The target is a putative PIN-family toxin from a Bacteroidota toxin-antitoxin system, possibly a single domain of it: MRIVIDTNLWISALFSYSLRQRLESIIGNEQIAILASDELLNEVKEVAQRPNLQKYVKPDLAALFLEVLSRRVDLIEVNSEVQVCRDPNDDFLLALCKDGKADLLITGDKDLLIIGAFENTKIVNLSSFEGILSG

The starting design is an 82-residue minibinder: EEDEEEEEKKEEKVLKILKNFFKLFQKNDPNFSETSYERMRKKLRKEAEEVDDPEERDFLMLAVFLLFFAFQDFRRRRRRRR

Computed backbone of the complex, before any changes:
């Protein structure tokens, strides 16, 4: 199973114990490949380095998180151009899904969730994804 | 004041532990034991459960998550080398 997890879910793991617990089930699952691109990782890094985030998360821990994240994901070279989203800044996620052949995009973004599916990728929230895993 | 200074020293110890494990994971040290990881993970979780300060608890629980995250990367990479 090949998935993409959006930027905000990764960032939320820095703040939320309950979200970290939910992500552990995904990270520890050997049947799940977690895909990313340079654009996705750069966005996570940019957001994680914002001064308002440093109020809640120690910079050294954020740096370690970014290091392990970049090592853990399967890095996809994205060459496709996509113009689908209401916010063009999100088109890179769909381009990643296309070139990475993602089965699922996991996001809380309602503008992405309304799309529902893009080519062979289903767009779901975390709760829906957890339902797929457990049955 | 004494609680704040003790908390900073405790945080520094935890960060050093994490960095040492990350180095061991990156080097793929053949002497590294999964038992060592499990023992440290349990110790940090127990410490987090005993702490009254929510901010210190959040720090410890994030540290536990990062240790788990890095360990899963280590296990994944070791299996791929076969």
């Amino acid at each position: 199973m090949r998935i993409v997890i959006d930027t905000n879910l990764w960032i939320s793991a820095l703040f939320s114990y309950s979200l970290r617990q939910r992500l552990e089930s995904i990270i520890g699952n050997e049947q799940i490949a977690i895909l990313a691109s340079d654009e996705l990782l750069n966005e996570v890094k940019e957001v994680a380095q914002r001064p308002n985030l440093q109020k809640y998360v120690k910079p050294d821990l954020a740096a370690l998180f970014l290091e392990v994240l970049s090592r853990r994901v399967d890095l996809i070279e994205v060459n496709s151009e996509v113009q689908v989203c209401r916010d063009p800044n999100d088109d890179f996620l769909l381009a990643l899904c296309k070139d990475g052949k993602a089965d699922l995009l996991i996001t809380g973004d309602k503008d992405l969730l309304i799309i529902g599916a893009f080519e062979n990728t289903k767009i779901v929230n975390l709760s829906s994804f957890e339902g797929i895993l457990s049955g | 004041e004494e609680d704040e200074e003790e908390e900073e020293k405790k945080e520094e110890k935890v960060l050093k532990i994490l960095k040492n494990f990350f180095k061991l994971f990156q080097k793929n040290d053949p002497n590294f034991s999964e038992t060592s990881y499990e023992r440290m993970r349990k110790k940090l979780r127990k410490e987090a459960e005993e702490v009254d300060d929510p901010e210190e608890r959040d720090f410890l629980m994030l540290a536990v998550f990062l240790l788990f995250f890095a360990f899963q990367d280590f296990r994944r990479r070791r299996r791929r080398r076969r």

The site is mostly helical. The target's Leu14, Ile27, Leu61, Leu64, Phe65 and Val68 form a hydrophobic surface, accompanied by charged residues such as Arg20, Glu24, Glu30, Arg71 and Arg72. The binder meets it with helices 1 and 3. Nothing here is measured in a laboratory: the structures are predicted, and each outcome is judged from the computed interface.

## Design 1: L15G

The binder's Leu15, in helix 1, rests against the target's Asp60 and Leu61. The L15G form is predicted to perform worse against the target than the starting design, which remains the current lead. Gly15 makes no lasting contact, and other contacts along the helix shift. Glycine probably costs both hydrophobic surface and helix stability.

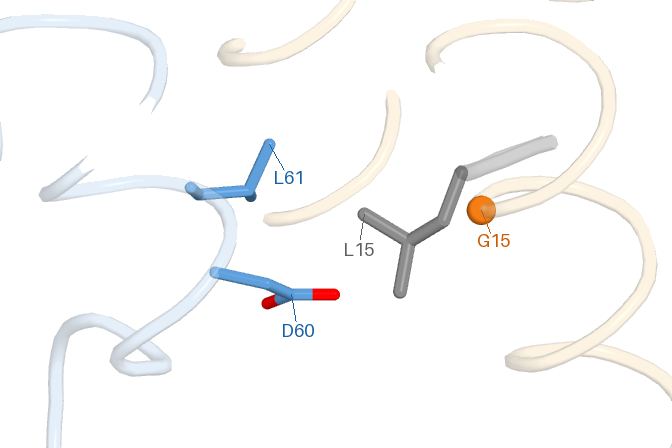
L15G beside the target's Asp60 and Leu61, with the old side chain gray, the new residue orange and target residues blue. Dashes in these pictures mark polar contacts in a single prediction; the text counts only contacts that most of the models share.

## Design 2: F22L+L66V+F68Y

The binder's Phe22, in helix 1, touches the target's Leu64 and Val68. In helix 3, Leu66 meets the target's Leu61 and Phe65, and Phe68 meets its Glu24 and Ile27. Predicted affinity for this variant is higher, and it becomes the current lead.

Leu22 keeps the target's Val68, Val66 lies against its Leu64 and Phe65, and Tyr68 retains both partners while adding a hydrogen bond to the Glu24 backbone. A hydroxyl that adds a bond without sacrificing ring contact plausibly helps, but the three substitutions cannot be separated.

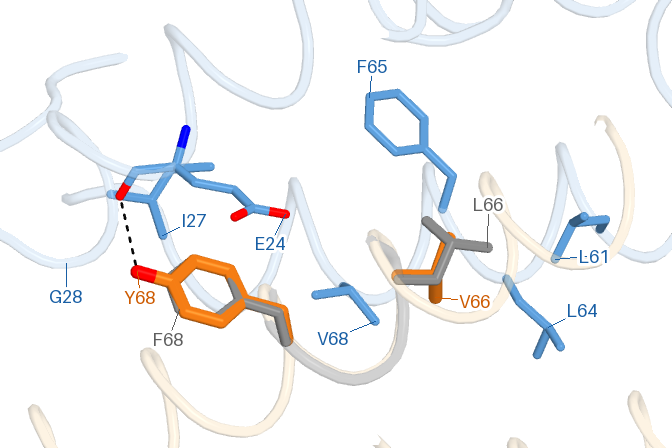
L66V and F68Y near the target's Glu24, Ile27, Leu61, Leu64 and Phe65.

## Design 3: R45I+D58Y+F69L+A70V

The binder's Arg45 (helix 2) and Asp58 (helix 3) graze the target's Tyr17 and Arg20, respectively. Its Phe69 sits among the target's Trp10, Ile27, Phe65, Val68, Leu69 and Arg72, and its Ala70 touches that same valine. With these substitutions, modelled binding goes down sharply.

Ile45 has no stable partner, Tyr58 reaches the target's Leu14, Phe15 and Tyr56, and the new leucine loses the target's Trp10, Leu69 and Arg72. Thinner packing there, or crowding of the target's Val68 by Val70, could be responsible.

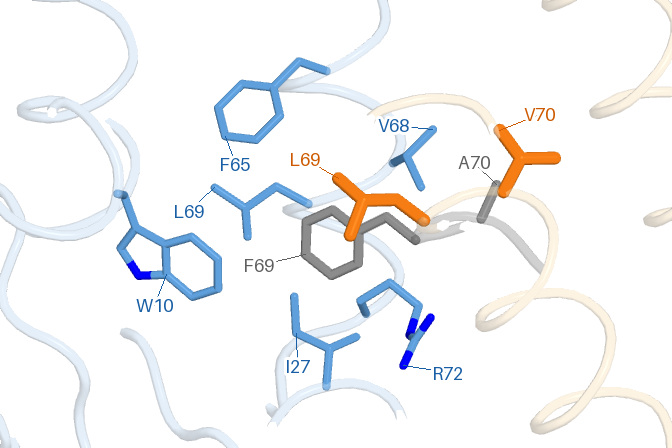
F69L and A70V among the target's Trp10, Ile27, Phe65, Val68, Leu69 and Arg72.

## Design 4: K16Q

Lys16, in binder helix 1, has no persistent contact with the target. K16Q is predicted to make the binder hold the target no differently, and it is not kept. Gln16 also finds no partner, suggesting that this position lies outside the interface.

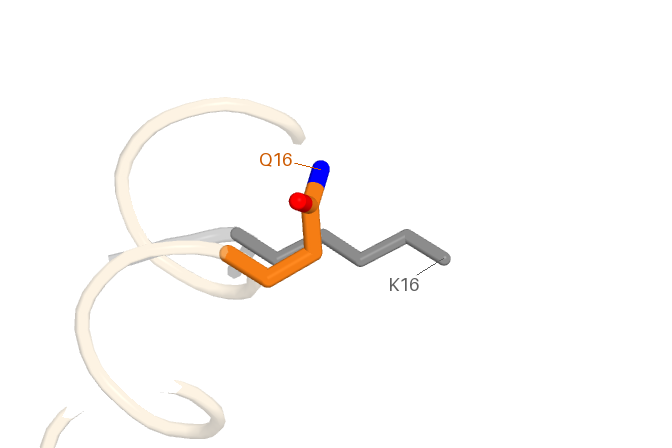
K16Q, with no target residue near enough to be drawn.

## Design 5: Q26L+R79M+R80K

Gln26, in binder helix 1, hydrogen-bonds to the target's Glu67 and touches its Arg71. Late in helix 3, Arg79 and Arg80 form salt bridges with the target's Glu30 and Asp74. The model suggests that this combination hinders recognition. Leu26 and Met79 still touch the target and Lys80 brushes it, but the hydrogen bond and both bridges disappear. Any of these polar losses might contribute.

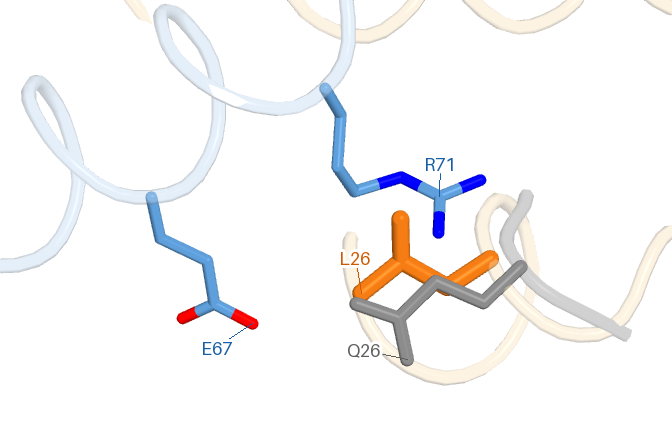
Q26L beside the target's Glu67 and Arg71.

## Design 6: R79Y

Here the binder's Arg79, paired with the target's Glu30, changes alone. The R79Y form is expected to perform on a par with the current lead, which stays in place. Tyr79 makes no regular contact, and the bridge from the binder's Arg80 also lapses. These terminal salt bridges therefore seem dispensable, which casts suspicion on Q26L in design 5.

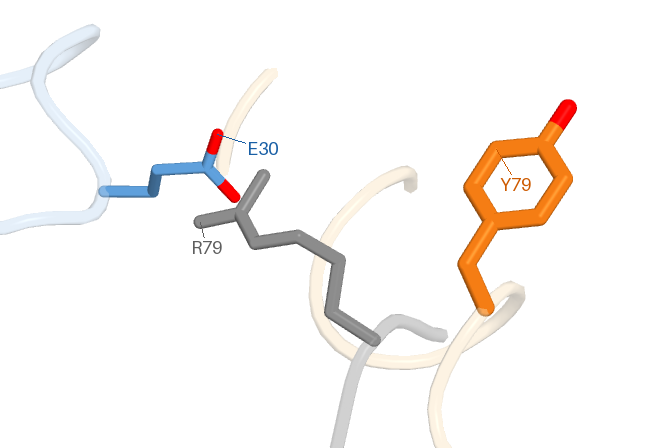
R79Y near the target's Glu30.

## Design 7: R77K

Arg77, in binder helix 3, hydrogen-bonds to the backbone of the target's Arg71, despite their like charges. The variant's computed affinity is similar to that of the current lead, and it is set aside. Lys77 preserves both the bond and the charge, which probably explains the tolerance, although the binder's Arg76 and Arg80 lose polar contacts.

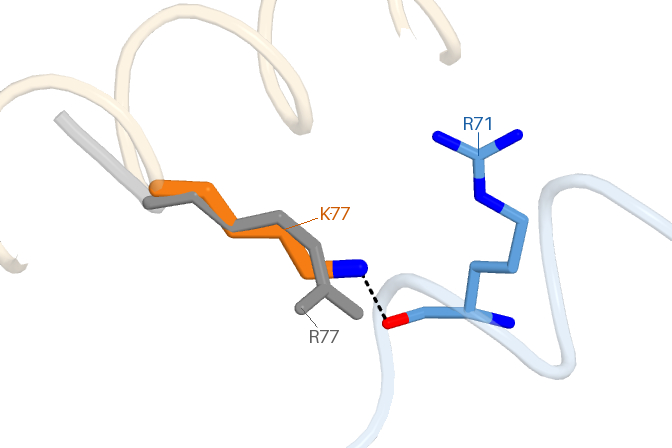
R77K beside the target's Arg71.

## Design 8: D73G

Asp73, in binder helix 3, lies against the target's Arg71 and Arg72, forming a salt bridge with the former. With D73G, predicted binding stays put, as does the current lead. Gly73 only skims the target's Arg72. The lost bridge may be worth little because water competes for its charges.

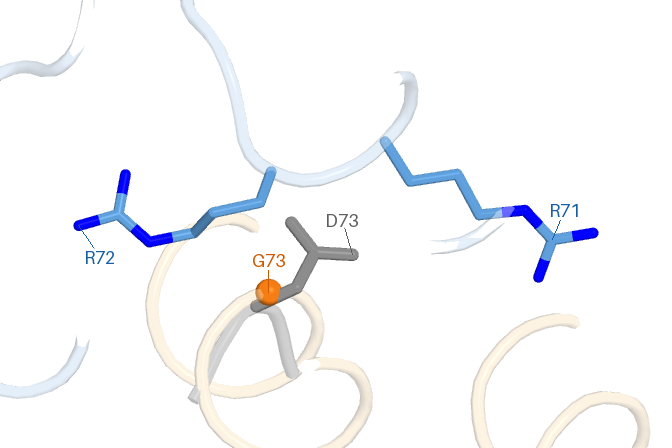
D73G beside the target's Arg71 and Arg72.

## Design 9: E11D+Y68Q+F69I+A70Y

Glu11, in binder helix 1, pairs with the target's Lys58. The binder's Tyr68, Phe69 and Ala70 span the target from Glu24 across Ile27 and Phe65 to Val68. These substitutions are predicted to make the design bind far worse.

Asp11 keeps the salt bridge. Gln68 hydrogen-bonds to the target's Glu24 but leaves its Ile27, Ile69 gives up its Trp10 and Leu69, and Tyr70 still meets its Val68. Lost aromatic packing may matter, and, as in design 3, a larger residue at binder position 70 may fit poorly.

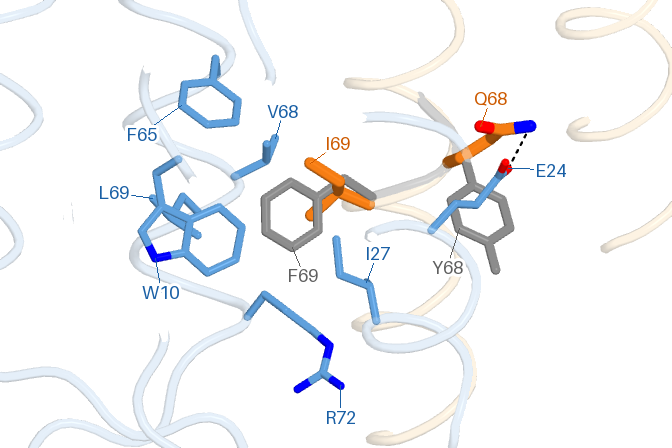
F69I and Y68Q near the target's Trp10, Glu24, Ile27, Phe65 and Val68.

## Design 10: E11D+K19I+A63F+F65Y

In binder helix 1, Glu11 and Lys19 contact the target's Lys58 and Leu64. In helix 3, Ala63 touches the target's Leu61, while Phe65 nestles among the target's Arg20, Leu23, Glu24, Ile27 and its own Phe65. The model suggests that this set severely hinders recognition. The binder cannot be placed reliably, so no new contacts can explain the result. Added bulk at binder position 63 or a buried hydroxyl at 65 are possible causes.

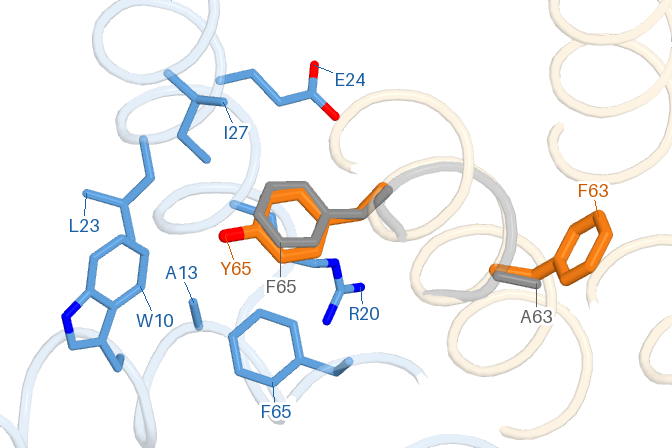
F65Y and A63F with the target's Arg20, Leu23, Glu24, Ile27 and Phe65.

## Design 11: Y68F+A70Q+R79F

The binder's Tyr68 engages the target's Glu24 and Ile27, while Ala70 and Arg79 meet the target's Val68 and Glu30. This form is predicted to perform far worse than the current lead. Phe68 loses the backbone hydrogen bond, Phe79 disengages, and Gln70 stays on the target's Val68 while the binder's Leu22 leaves it. Since design 6 tolerates a ring at position 79, the likelier causes are enlargement of Ala70 and the missing hydroxyl.

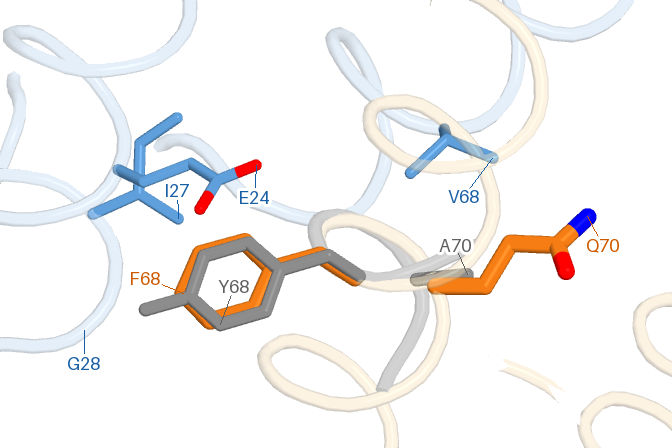
Y68F and A70Q near the target's Glu24, Ile27, Gly28 and Val68.

## Design 12: E7V+N31A+M61E+F69I

The binder's Glu7 (helix 1) and Asn31 (a loop) have no regular partners. In helix 3, Met61 touches the target's Tyr17, and Phe69 occupies the hydrophobic centre. Modelled affinity is higher for this variant, which replaces design 2 as the current lead.

Val7 and Ala31 remain unengaged, Glu61 keeps the target's Tyr17, and Ile69 holds its Ile27, Phe65, Val68 and Arg72. The binder's Phe25, Phe65 and Val66 gain the target's Arg71, Ala13 and Val68, respectively. The helices may settle more closely, though no single substitution can be credited. F69I alone now seems unlikely to explain design 9.

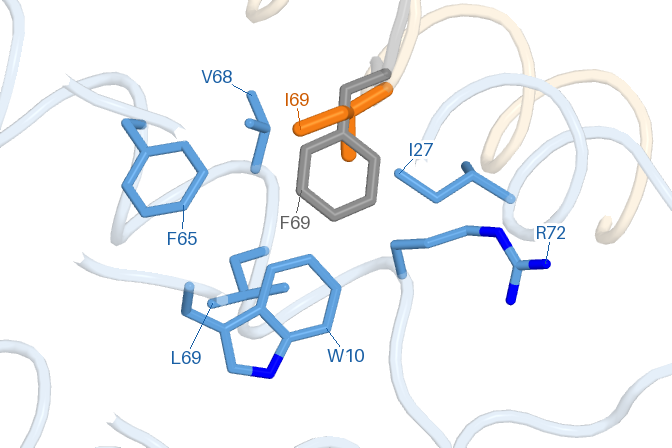
F69I among the target's Trp10, Ile27, Phe65, Val68, Leu69 and Arg72.

## Design 13: F25R+L62R+R76P

Phe25, in binder helix 1, leans on the target's Arg71. In helix 3, Leu62 touches the target's Leu14, Arg20 and Leu61, while Arg76 bonds to the backbone of the target's Arg71 and Arg72 and pairs with its Asp74. With these changes, computed binding goes down.

Arg25 disengages, and Pro76 only brushes the target's Glu30. Arg62 gains backbone hydrogen bonds but brings positive charge near the target's Arg20. That repulsion, or distortion of helix 3 by proline, could account for the decline.

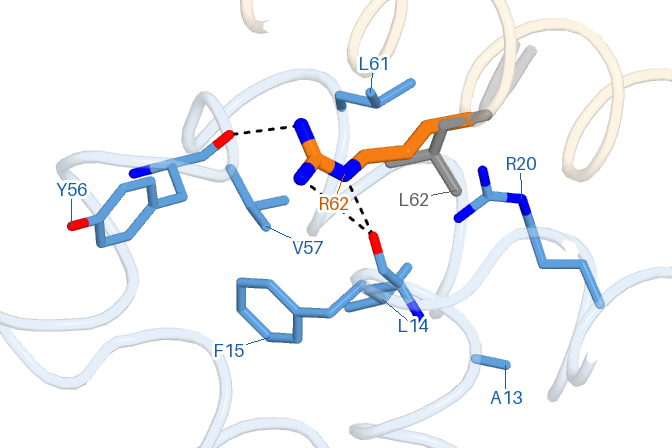
L62R near the target's Leu14, Arg20, Tyr56, Val57 and Leu61.

## Design 14: L22I+F25R+F59M

The binder's Leu22 and Phe25 touch the target's Val68 and Arg71, and Phe59, in helix 3, covers the target's Lys58 and Leu61. The substitutions are expected to leave binding much the same, and none is carried forward. Ile22 keeps the target's Val68 and Met59 its Leu61, which apparently suffices. Arg25 is tolerated here despite approaching the target's Arg71, pointing to L62R or R76P in design 13.

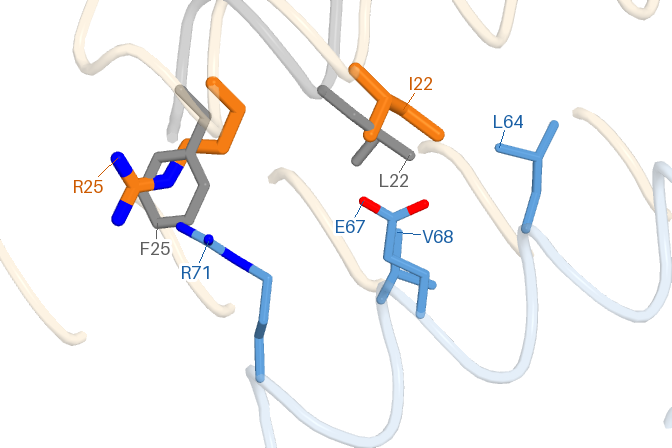
L22I and F25R near the target's Leu64, Glu67, Val68 and Arg71.

## Design 15: R76I

The binder's Arg76 makes backbone hydrogen bonds and a salt bridge to the target's Asp74, while lying near the target's positive Arg72. The model suggests that R76I enhances recognition, and this design becomes the current lead.

Ile76 trades those interactions for contact with the target's Glu30. The binder's Gln26 and Arg75 gain backbone hydrogen bonds with the target's Arg71 and Gly28, while its Arg77 loses such a bond. Relief of charge repulsion and better seating of neighbours may outweigh the losses.

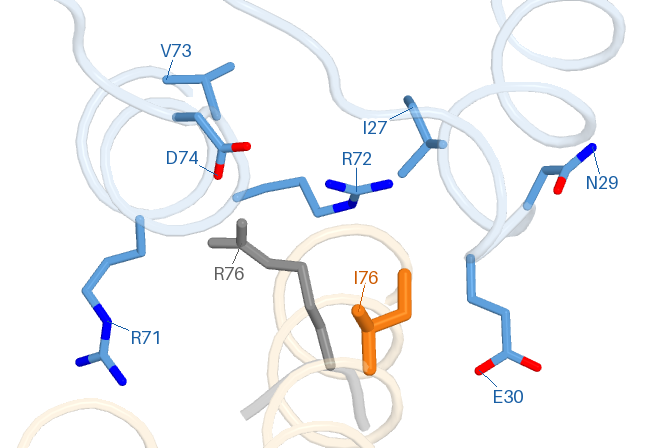
R76I near the target's Glu30, Arg71, Arg72 and Asp74.

## Design 16: L62E+Q72N+I76S

Along binder helix 3, Leu62 meets the target's Leu14, Arg20 and Leu61, Gln72 its Ile27 and Gly28, and Ile76 its Glu30. This form is predicted to perform far worse than the current lead. Glu62 retains only the target's Leu61, Asn72 only its Ile27, and Ser76 has no lasting partner. Packing thins at all three positions, and charge at position 62 is again a plausible liability.

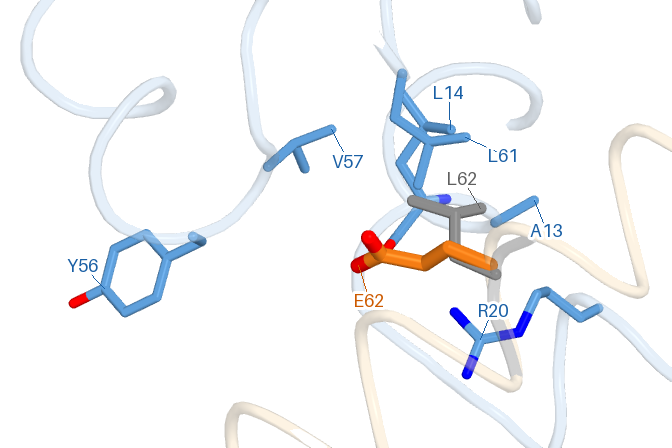
L62E near the target's Leu14, Arg20 and Leu61.

## The resulting binder

The best overall is design 15, which carries E7V+F22L+N31A+M61E+L66V+F68Y+F69I+R76I. Its interface is confidently modelled, and it is predicted to bind far better than the starting design.

Its sequence is: EEDEEEVEKKEEKVLKILKNFLKLFQKNDPAFSETSYERMRKKLRKEAEEVDDPEERDFLELAVFVLYIAFQDFRIRRRRRR

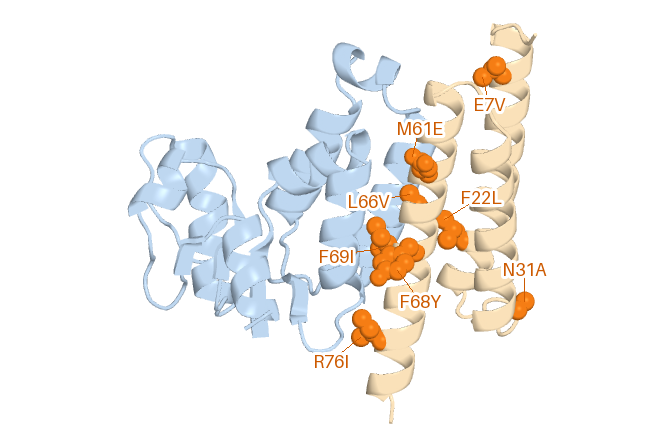
The final complex, with the target pale blue, the binder pale orange and side chains that differ from the start as orange spheres.

The predictions favor a hydrophobic binder face built from Leu15, Leu18 and Leu22 in helix 1 and Leu62, Phe65, Val66 and Ile69 in helix 3. Single substitutions support leucine over glycine at position 15 and isoleucine over arginine at 76. Combined substitutions suggest, less firmly, keeping Ala70 small and retaining Tyr68 and Gln26 for hydrogen bonds to the target's Glu24 backbone and Glu67. The salt bridges from binder positions 73, 79 and 80 appear to matter little.

The predictions also argue against either charge at binder position 62, larger residues at 70, proline or serine at 76, and enlarging 63 and 65 together, although each of these is seen only alongside other substitutions.